Q: How does a binder hold on to a surface where exposed hydrophobic side chains lie among acidic ones? It has to cover the greasy patches without stranding charges away from water. That is the problem posed by this site on a bacterial DUF4253 domain-containing protein.

The target is: MDKYQQVREVGTNGDNYDLSTEDLIEQFQYWDAQYSIELSDIEFDAVTVTFNNLPEDLTELAVEIYEFCPDIIDQHFGCMADAIAIAEEFNQPLSVEIQVLLKDIDLTDEDYGFELLKRSLEINKAVTLWWD

The starting design, a 64-residue minibinder, is: MTFKEKLDELEAATERDRRIALRILKVFERQGIERGKRRPARWFSDEFLPDSPAKEEIIEIFAQ

This is the structural model for those sequences.
Amino acid sequence: MDKYQQVREVGTNGDNYDLSTEDLIEQFQYWDAQYSIELSDIEFDAVTVTFNNLPEDLTELAVEIYEFCPDIIDQHFGCMADAIAIAEEFNQPLSVEIQVLLKDIDLTDEDYGFELLKRSLEINKAVTLWWD
Amino acid sequence: MTFKEKLDELEAATERDRRIALRILKVFERQGIERGKRRPARWFSDEFLPDSPAKEEIIEIFAQ
């Protein structure tokens, strides 16, 4: 059984970033060889990747993830200043998971999104990638 | 509940929906989202923005 069968059947892709289904599978095969990955929550434009064997230094992997799925930072981890402002404006506290990620984060550091991505990898052993 | 109190609740709900809409548009501008070029990631809006009909309408407009 091919572990990428569902990705092919769904036709998961990052067309918004010129990534075909086969481009995604190539990247996943590369990560699988290095980190032993599992795929879950497979959607047309999203997938969750679990890394069974994370490296101790996550910097290279975080860069690879950003290059492959820029929105994980550009529309998520790098946008936590907006998330904090929204939580305050609407009096809806951030989830415990997000509060843990943000603890002692320097939001004036232009690279804080990469630090948050690395923390999320450390805690969850997984990332959700989304290209839509 | 008095009639005036009911009207104030309706105005507050409408104002909240308007504030959510303005916030999502500001977030999209900061993220560089433009119709037909860069689409919004639902992940941010689903996780951090309150539910609102105006929010869903704006997301649909920009997802095209």
């Amino acid at each position: 059984m091919d572990k990428y069968q569902q990705v092919r059947e769904v036709g998961t892709n990052g067309d918004n970033y010129d990534l075909s289904t086969e481009d995604l599978i190539e990247q996943f095969q590369y990560w699988d060889a290095q980190y032993s990955i599992e795929l879950s929550d497979i959607e047309f434009d999203a997938v969750t990747v679990t890394f069974n064997n994370l490296p101790e230094d996550l910097t290279e992997l975080a860069v690879e993830i950003y290059e492959f799925c820029p929105d994980i930072i550009d529309q998520h981890f790098g946008c936590m200043a907006d998330a904090i402002a929204i939580a305050e404006e609407f009096n809806q506290p951030l989830s415990v998971e997000i509060q843990v990620l943000l603890k002692d984060i320097d939001l004036t550091d232009e690279d804080y999104g990469f630090e948050l991505l690395k923390r999320s990898l450390e805690i969850n052993k997984a990332v959700t990638l989304w290209w839509d | 509940m008095t009639f005036k109190e009911k009207l104030d609740e309706l105005e507050a709900a409408t104002e909240r929906d308007r504030r959510i809409a303005l916030r999502i548009l500001k977030v999209f501008e900061r993220q560089g989202i433009e119709r037909g070029k860069r689409r919004p990631a639902r992940w941010f809006s689903d996780e951090f923005l309150p539910d609102s009909p105006a929010k869903e309408e704006i997301i649909e407009i920009f997802a095209q």

A: The starting binder meets the site mainly with its second and third helices, setting arginines against carboxylates and aromatic rings against nonpolar surface. All structures and outcomes here are computed from models of the interface, not measured. Each mutant is made from the best design so far and compared with it.

Q: Is it correct to say that R35K+R38K outperforms the starting design?

A: No, predicted binding is on par, and neither swap is kept. Binder position 35 has no steady target contact with either side chain. Binder R38 forms salt bridges with target D71 and D74, whereas K38 only grazes them, which suggests that those bridges are dispensable.

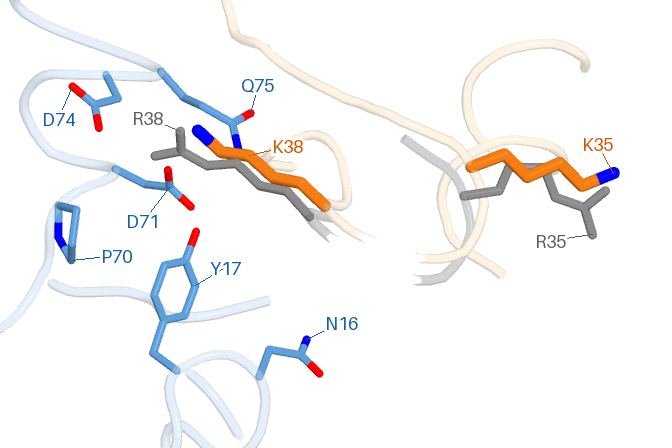
R35K+R38K near target Y17, D71, D74 and Q75, with old side chains gray, new ones orange and target residues blue. Dashes in these pictures mark polar contacts in a single prediction; the text follows the consensus of the predictions, so the two can differ.

Q: What is your best estimate for W43F+F44Y: does it strengthen, weaken or preserve binding?

A: It weakens it greatly, by this estimate. In the binder's third helix, W43 rests against target H76, T128 and W130, and F44 against target C79, D82, A83 and I86. One ring shrinks and the other gains a hydroxyl, but the mutant has no reliable placement to show which matters.

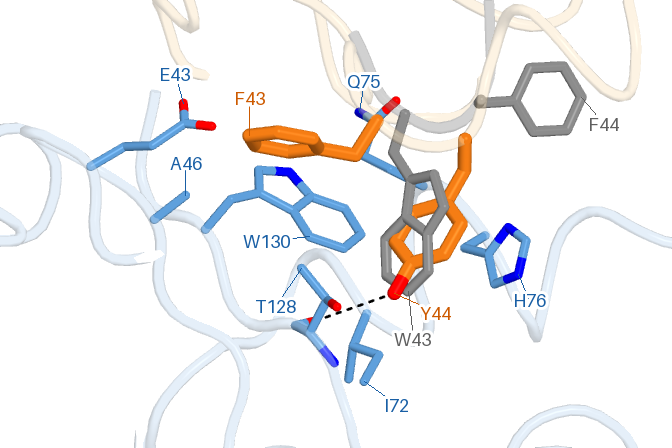
W43F+F44Y, with target Q75, H76, T128 and W130.

Q: Explain what F44H+P50W does to binding.

A: It is predicted to impair binding severely, leaving the pose uncertain. Histidine puts a more polar ring where F44 meets target A83 and I86. Tryptophan replaces a compact, rigid loop proline that touches target F90 and Q92. Either could disturb the fit.

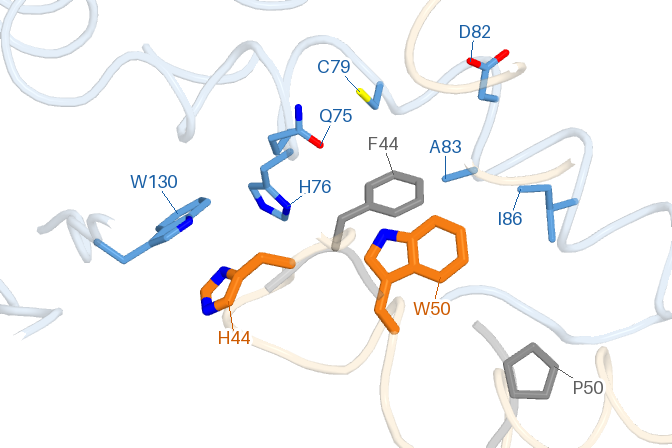
F44H+P50W, with target C79, D82, A83 and I86.

Q: Does R16F+R38N outperform the best design so far?

A: No, it is predicted to underperform, and its contacts are unresolved. Binder R16 only brushes target F90 and Q92, while R38 pairs with target D71 and D74. Removing two positive charges may reduce attraction to this acidic surface.

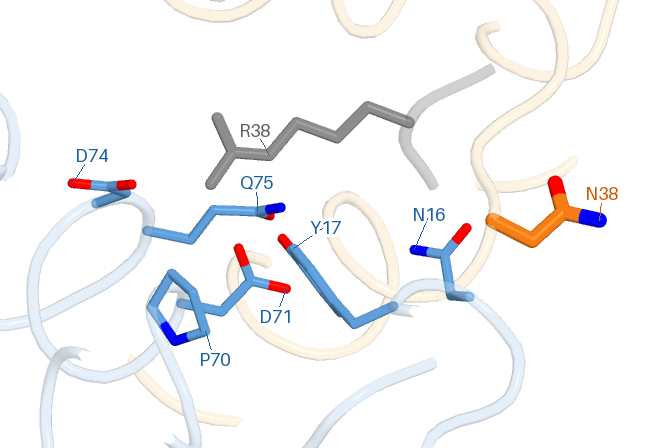
R38N laid onto the earlier pose, near target D71, D74 and Q75.

Q: Would you expect M1P+W43F to strengthen, weaken or preserve binding?

A: Weaken it, according to the prediction, which yields no dependable pose. Binder M1 has no steady target contact, so suspicion falls on the smaller ring where W43 meets target H76, T128 and W130, though the proline cannot be cleared.

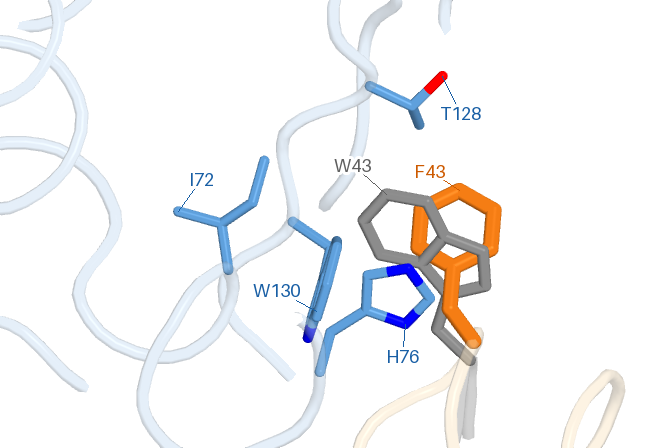
W43F, with target I72, H76, T128 and W130.

Q: What does I33V+R42N do to binding?

A: It sharply impairs modelled binding. Binder I33 leans on target Q75 from a loop, and R42, in the third helix, hardly reaches target D132. These modest contacts do not explain so large a loss, and the mutant cannot be placed with confidence.

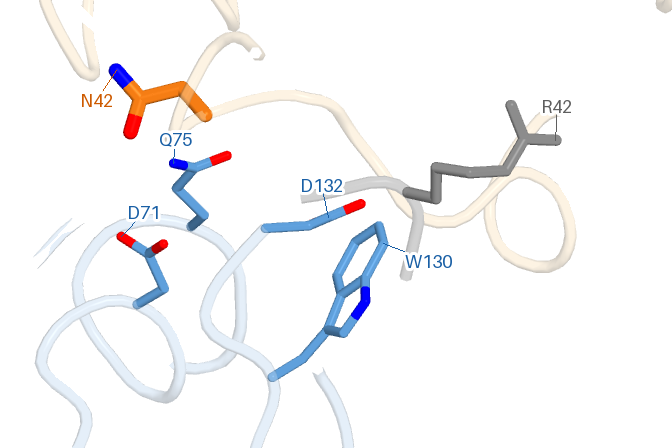
R42N overlaid on the earlier pose, near target Q75, W130 and D132.

Q: Is it correct that R38K+F44Y outperforms the best design so far?

A: Correct, by a wide predicted margin, and both swaps are carried forward. The binder shifts on the target. Where R38 pairs with target D71 and D74, K38 instead hydrogen-bonds through its backbone to target D132. Y44 keeps only target I86 among the packing partners of F44.

Elsewhere, binder R16 gains hydrogen bonds to target Q92 and the F90 backbone, and binder R23 adds packing against target E89. Binder Q31, R39 and A41 give up contacts with target Q75. In the new pose, binder R39 forms salt bridges with target E43 and D45, and binder W43 lies against target H76, M80, A83 and I98. The gain plausibly comes from this reseating as a whole, and neither swap can be credited alone.

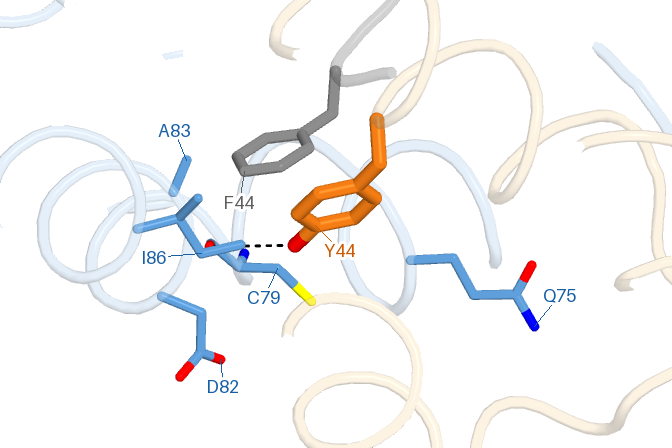
F44Y with the old binder laid onto the new pose, near target C79, D82, A83 and I86.

Q: What is your estimate for R39K+W43F?

A: Much weaker predicted binding, with no settled pose. Besides its salt bridges, binder R39 lies against target W130 and D132, and lysine keeps the charge but lacks arginine's flat guanidinium group. Phenylalanine cannot make the hydrogen bond from W43 to target H76. Either loss might contribute.

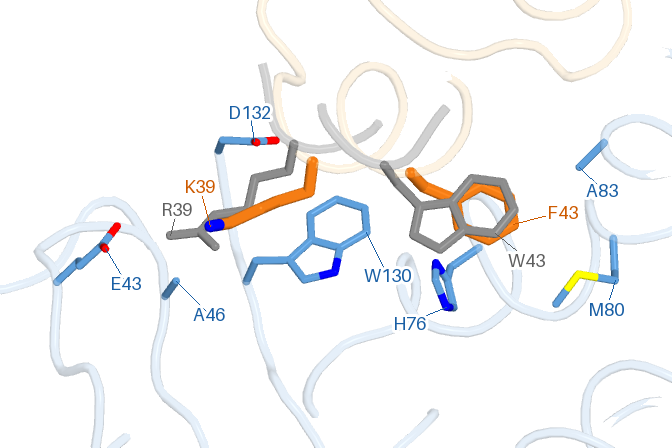
R39K+W43F, with target E43, H76, M80, W130 and D132.

Q: Explain the effect of I20V+E47K.

A: It badly impairs computed binding. Binder I20 touches target F90, and valine has less reach. Binder E47 hydrogen-bonds to target S95, including its backbone, and lysine's side chain cannot accept such bonds. That is a plausible cause, although the new contacts are uncertain.

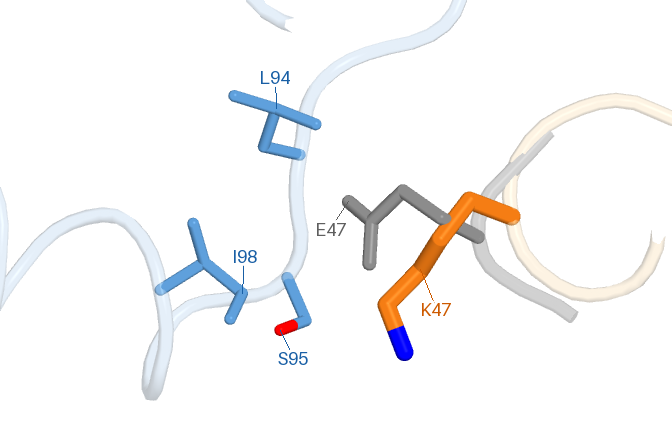
E47K, with target L94, S95 and I98.

Q: Does Y44L+E47D beat the best design so far?

A: No, it falls far behind in the prediction and finds no convincing pose. Leucine removes the ring that lies on target I86. Aspartate keeps the charge of E47 but is one carbon shorter, so it may fail to reach target S95.

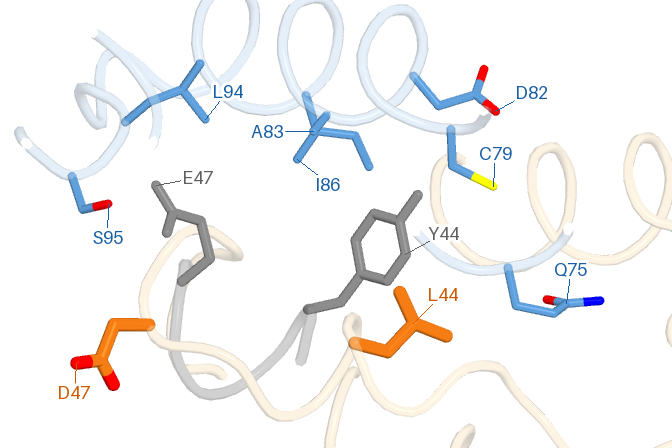
Y44L+E47D, with target A83, I86, L94 and S95.

Q: Does R23M+F48A strengthen, weaken or preserve binding?

A: It weakens it greatly, by this estimate. Binder R23 lies along target I86 and F90 and pairs with E89, while binder F48 covers target A83, I86, A87 and L94. The mutant's placement is unclear, but methionine cannot form the salt bridge, and alanine would probably leave that hydrophobic patch uncovered.

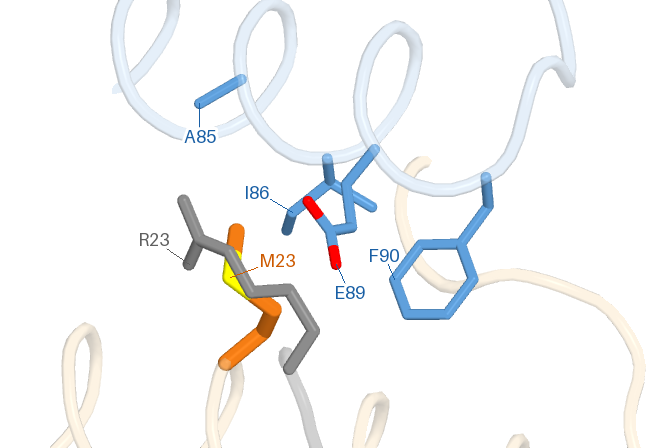
R23M, with target A85, I86, E89 and F90.

Q: How does V27F+K37A affect binding?

A: It is predicted to impair it heavily, with no trustworthy pose. Binder V27 sits against target D82 and I86, where a phenyl ring may be too bulky. In the binder's loop, alanine removes the amine with which K37 hydrogen-bonds to target Y17 and pairs with target D71.

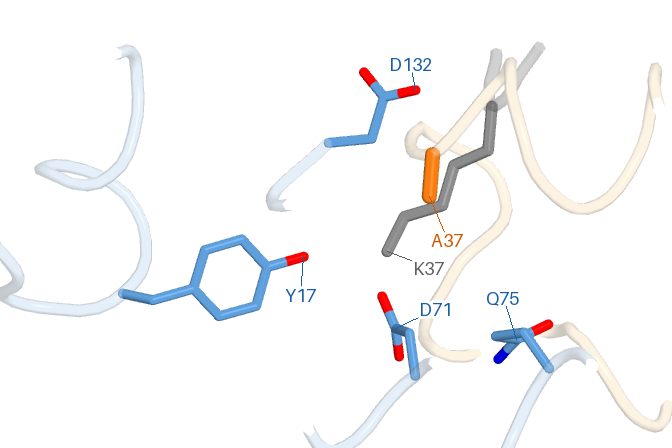
K37A, with target Y17, D71, Q75 and D132.

Q: Is R19W+I20S an improvement on the best design so far?

A: No, its predicted binding is far worse and its position unresolved. R19 and I20, in the binder's second helix, both press on target F90. Serine offers that ring little nonpolar surface, and a bulky tryptophan next door may be unable to compensate.

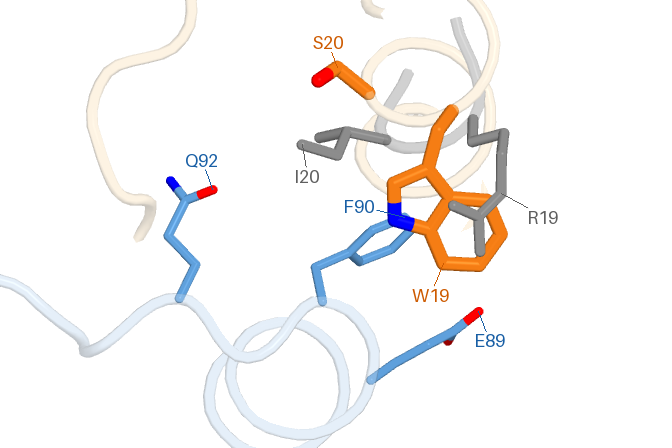
R19W+I20S laid onto the earlier pose, near target E89, F90 and Q92.

Q: Could you estimate whether Q31R+W43F strengthens, weakens or preserves binding?

A: It strengthens it, by this estimate, and both swaps are kept. Binder position 31 still touches target C79, but its hydrogen bond to target D82 becomes a salt bridge. F43 stays against target H76, M80 and I98, losing the hydrogen bond to H76 and the contact with A83. Binder Y44 now reaches target A83, binder R16 settles against target F90, and binder K37 gains a hydrogen bond to the target's D132 backbone.

Since W43F also appears in three losing mutants, the new charge pair is a tempting explanation. However, those mutants carry different partner swaps, and none isolates either change.

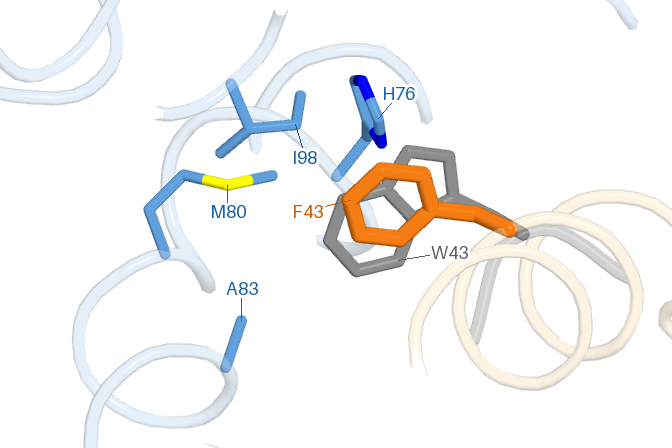
W43F, with target H76, M80, A83 and I98.

Q: Explain what R35K+R39Y does.

A: It strongly impairs predicted binding, and no clear pose emerges. Binder R35 has no lasting target partner, but R39 pairs with target E43 and lies against W130 and D132. Tyrosine offers a flat face without the charge, which probably suits this acidic corner poorly.

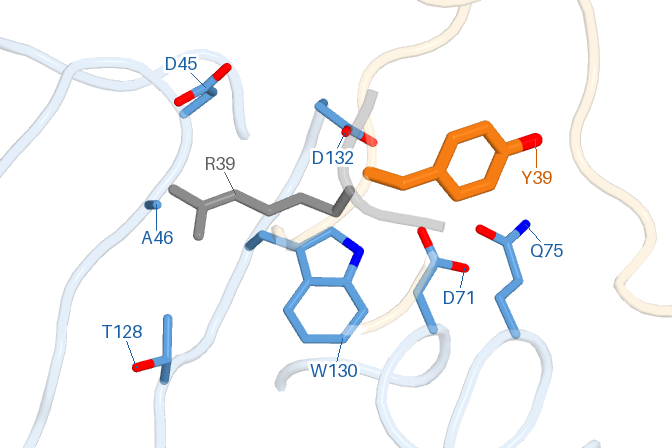
R39Y overlaid on the earlier pose, near target D45, W130 and D132.

Q: Does R39Y+P40L outperform the best design so far?

A: No, it is computed to do far worse, with uncertain contacts. Tyrosine again cannot form the salt bridge to target E43. Leucine also replaces binder P40, which touches target Q75 and may help shape the beginning of the third helix.

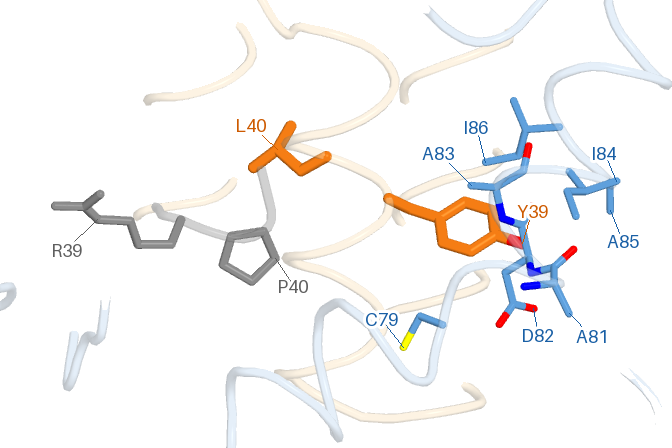
R39Y+P40L laid onto the earlier pose, with target C79, D82, A83 and I86.

Q: What do you expect from R35K+P40L?

A: Much weaker binding, as modelled. Binder R39 is retained this time, and R35K alters a position without steady contact. That points tentatively to losing the rigid proline against target Q75, though there is no reliable pose to confirm it.

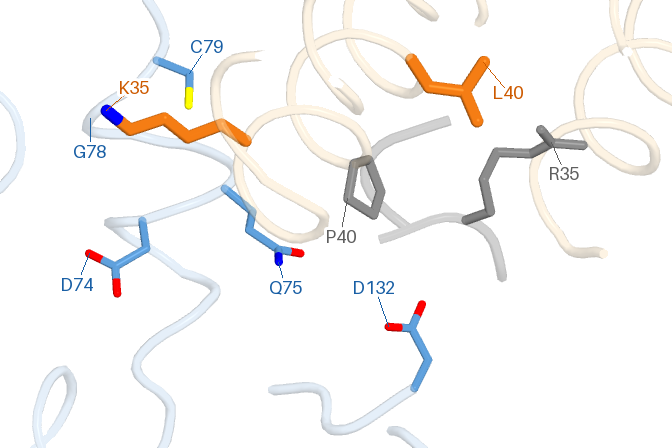
R35K+P40L overlaid on the earlier pose, near target D74, Q75 and C79.

Q: What does I33T+R35K do to binding?

A: It greatly impairs predicted binding and leaves the placement in doubt. Threonine is smaller and more polar than binder I33, which rests on target Q75. Valine here also belongs to a losing mutant, so isoleucine's bulk may matter, but both come with a second swap.

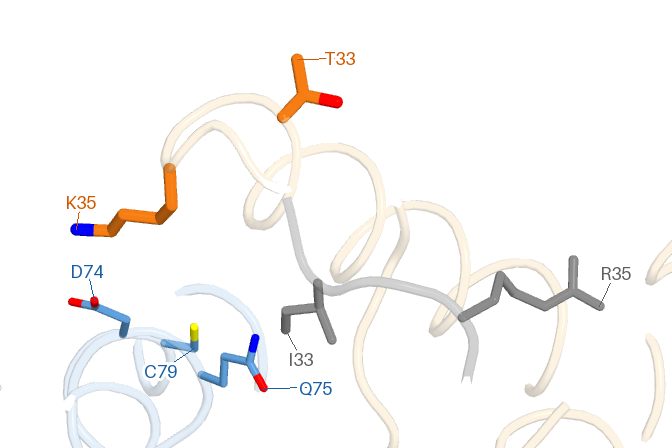
I33T+R35K laid onto the earlier pose, near target D74, Q75 and C79.

Q: Is it correct to say that A12N+R39Y outperforms the best design so far?

A: No, it is predicted to underperform badly, without a dependable pose. Binder A12 sits in a loop with no steady target contact. Every mutant carrying R39Y does far worse whatever its partner, which suggests that the arginine's fit among target E43, W130 and D132 matters.

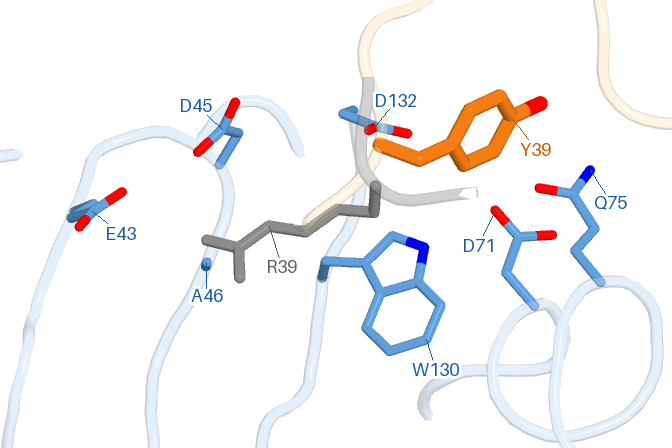
R39Y overlaid on the earlier pose, near target E43, D45, W130 and D132.

Q: Which design is best overall?

A: The one carrying Q31R+R38K+W43F+F44Y. It is predicted to bind far better than the start, and its interface is modelled with confidence.

Its sequence is: MTFKEKLDELEAATERDRRIALRILKVFERRGIERGKKRPARFYSDEFLPDSPAKEEIIEIFAQ

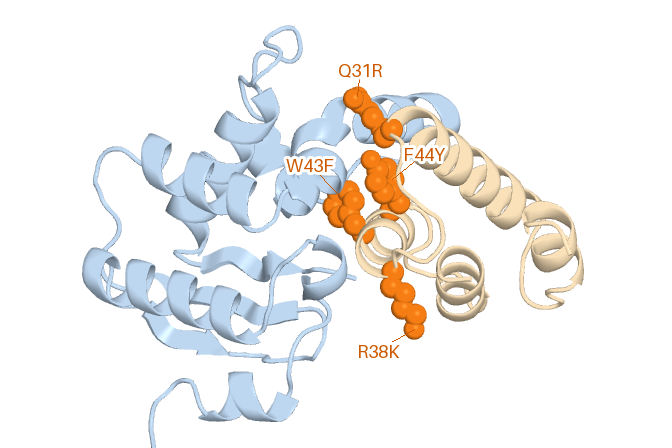
The whole final complex, with the target pale blue, the binder pale orange and side chains that differ from the start as orange spheres.

Q: So what does this target want from a binder?

A: The predictions favor a covered hydrophobic center with positive charges around it. On the binder's third helix, that means aromatic rings: F43 against target H76, M80 and I98, Y44 against target A83 and I86, and F48 over the patch extending to target L94. From the second helix, aliphatic I20 and V27 meet target F90 and I86 respectively, with binder R16 and R19 also against F90.

Around that center, binder R23 pairs with target E89, R30 and R31 with target D82, K37 with target D71, and R39 with target E43. Positive charge is not favored everywhere, since binder position 47 uses a glutamate to hydrogen-bond with target S95.

The predictions argue most consistently against tyrosine in place of binder R39. They also disfavor mutants that shrink I20, I33 or F48, put leucine at 40 or 44, or shorten E47 or reverse its charge. Because the swaps come in pairs, these preferences are inferences, and a conservative change at binder position 43 or 44 is best judged together with its partner swap and the pose they produce.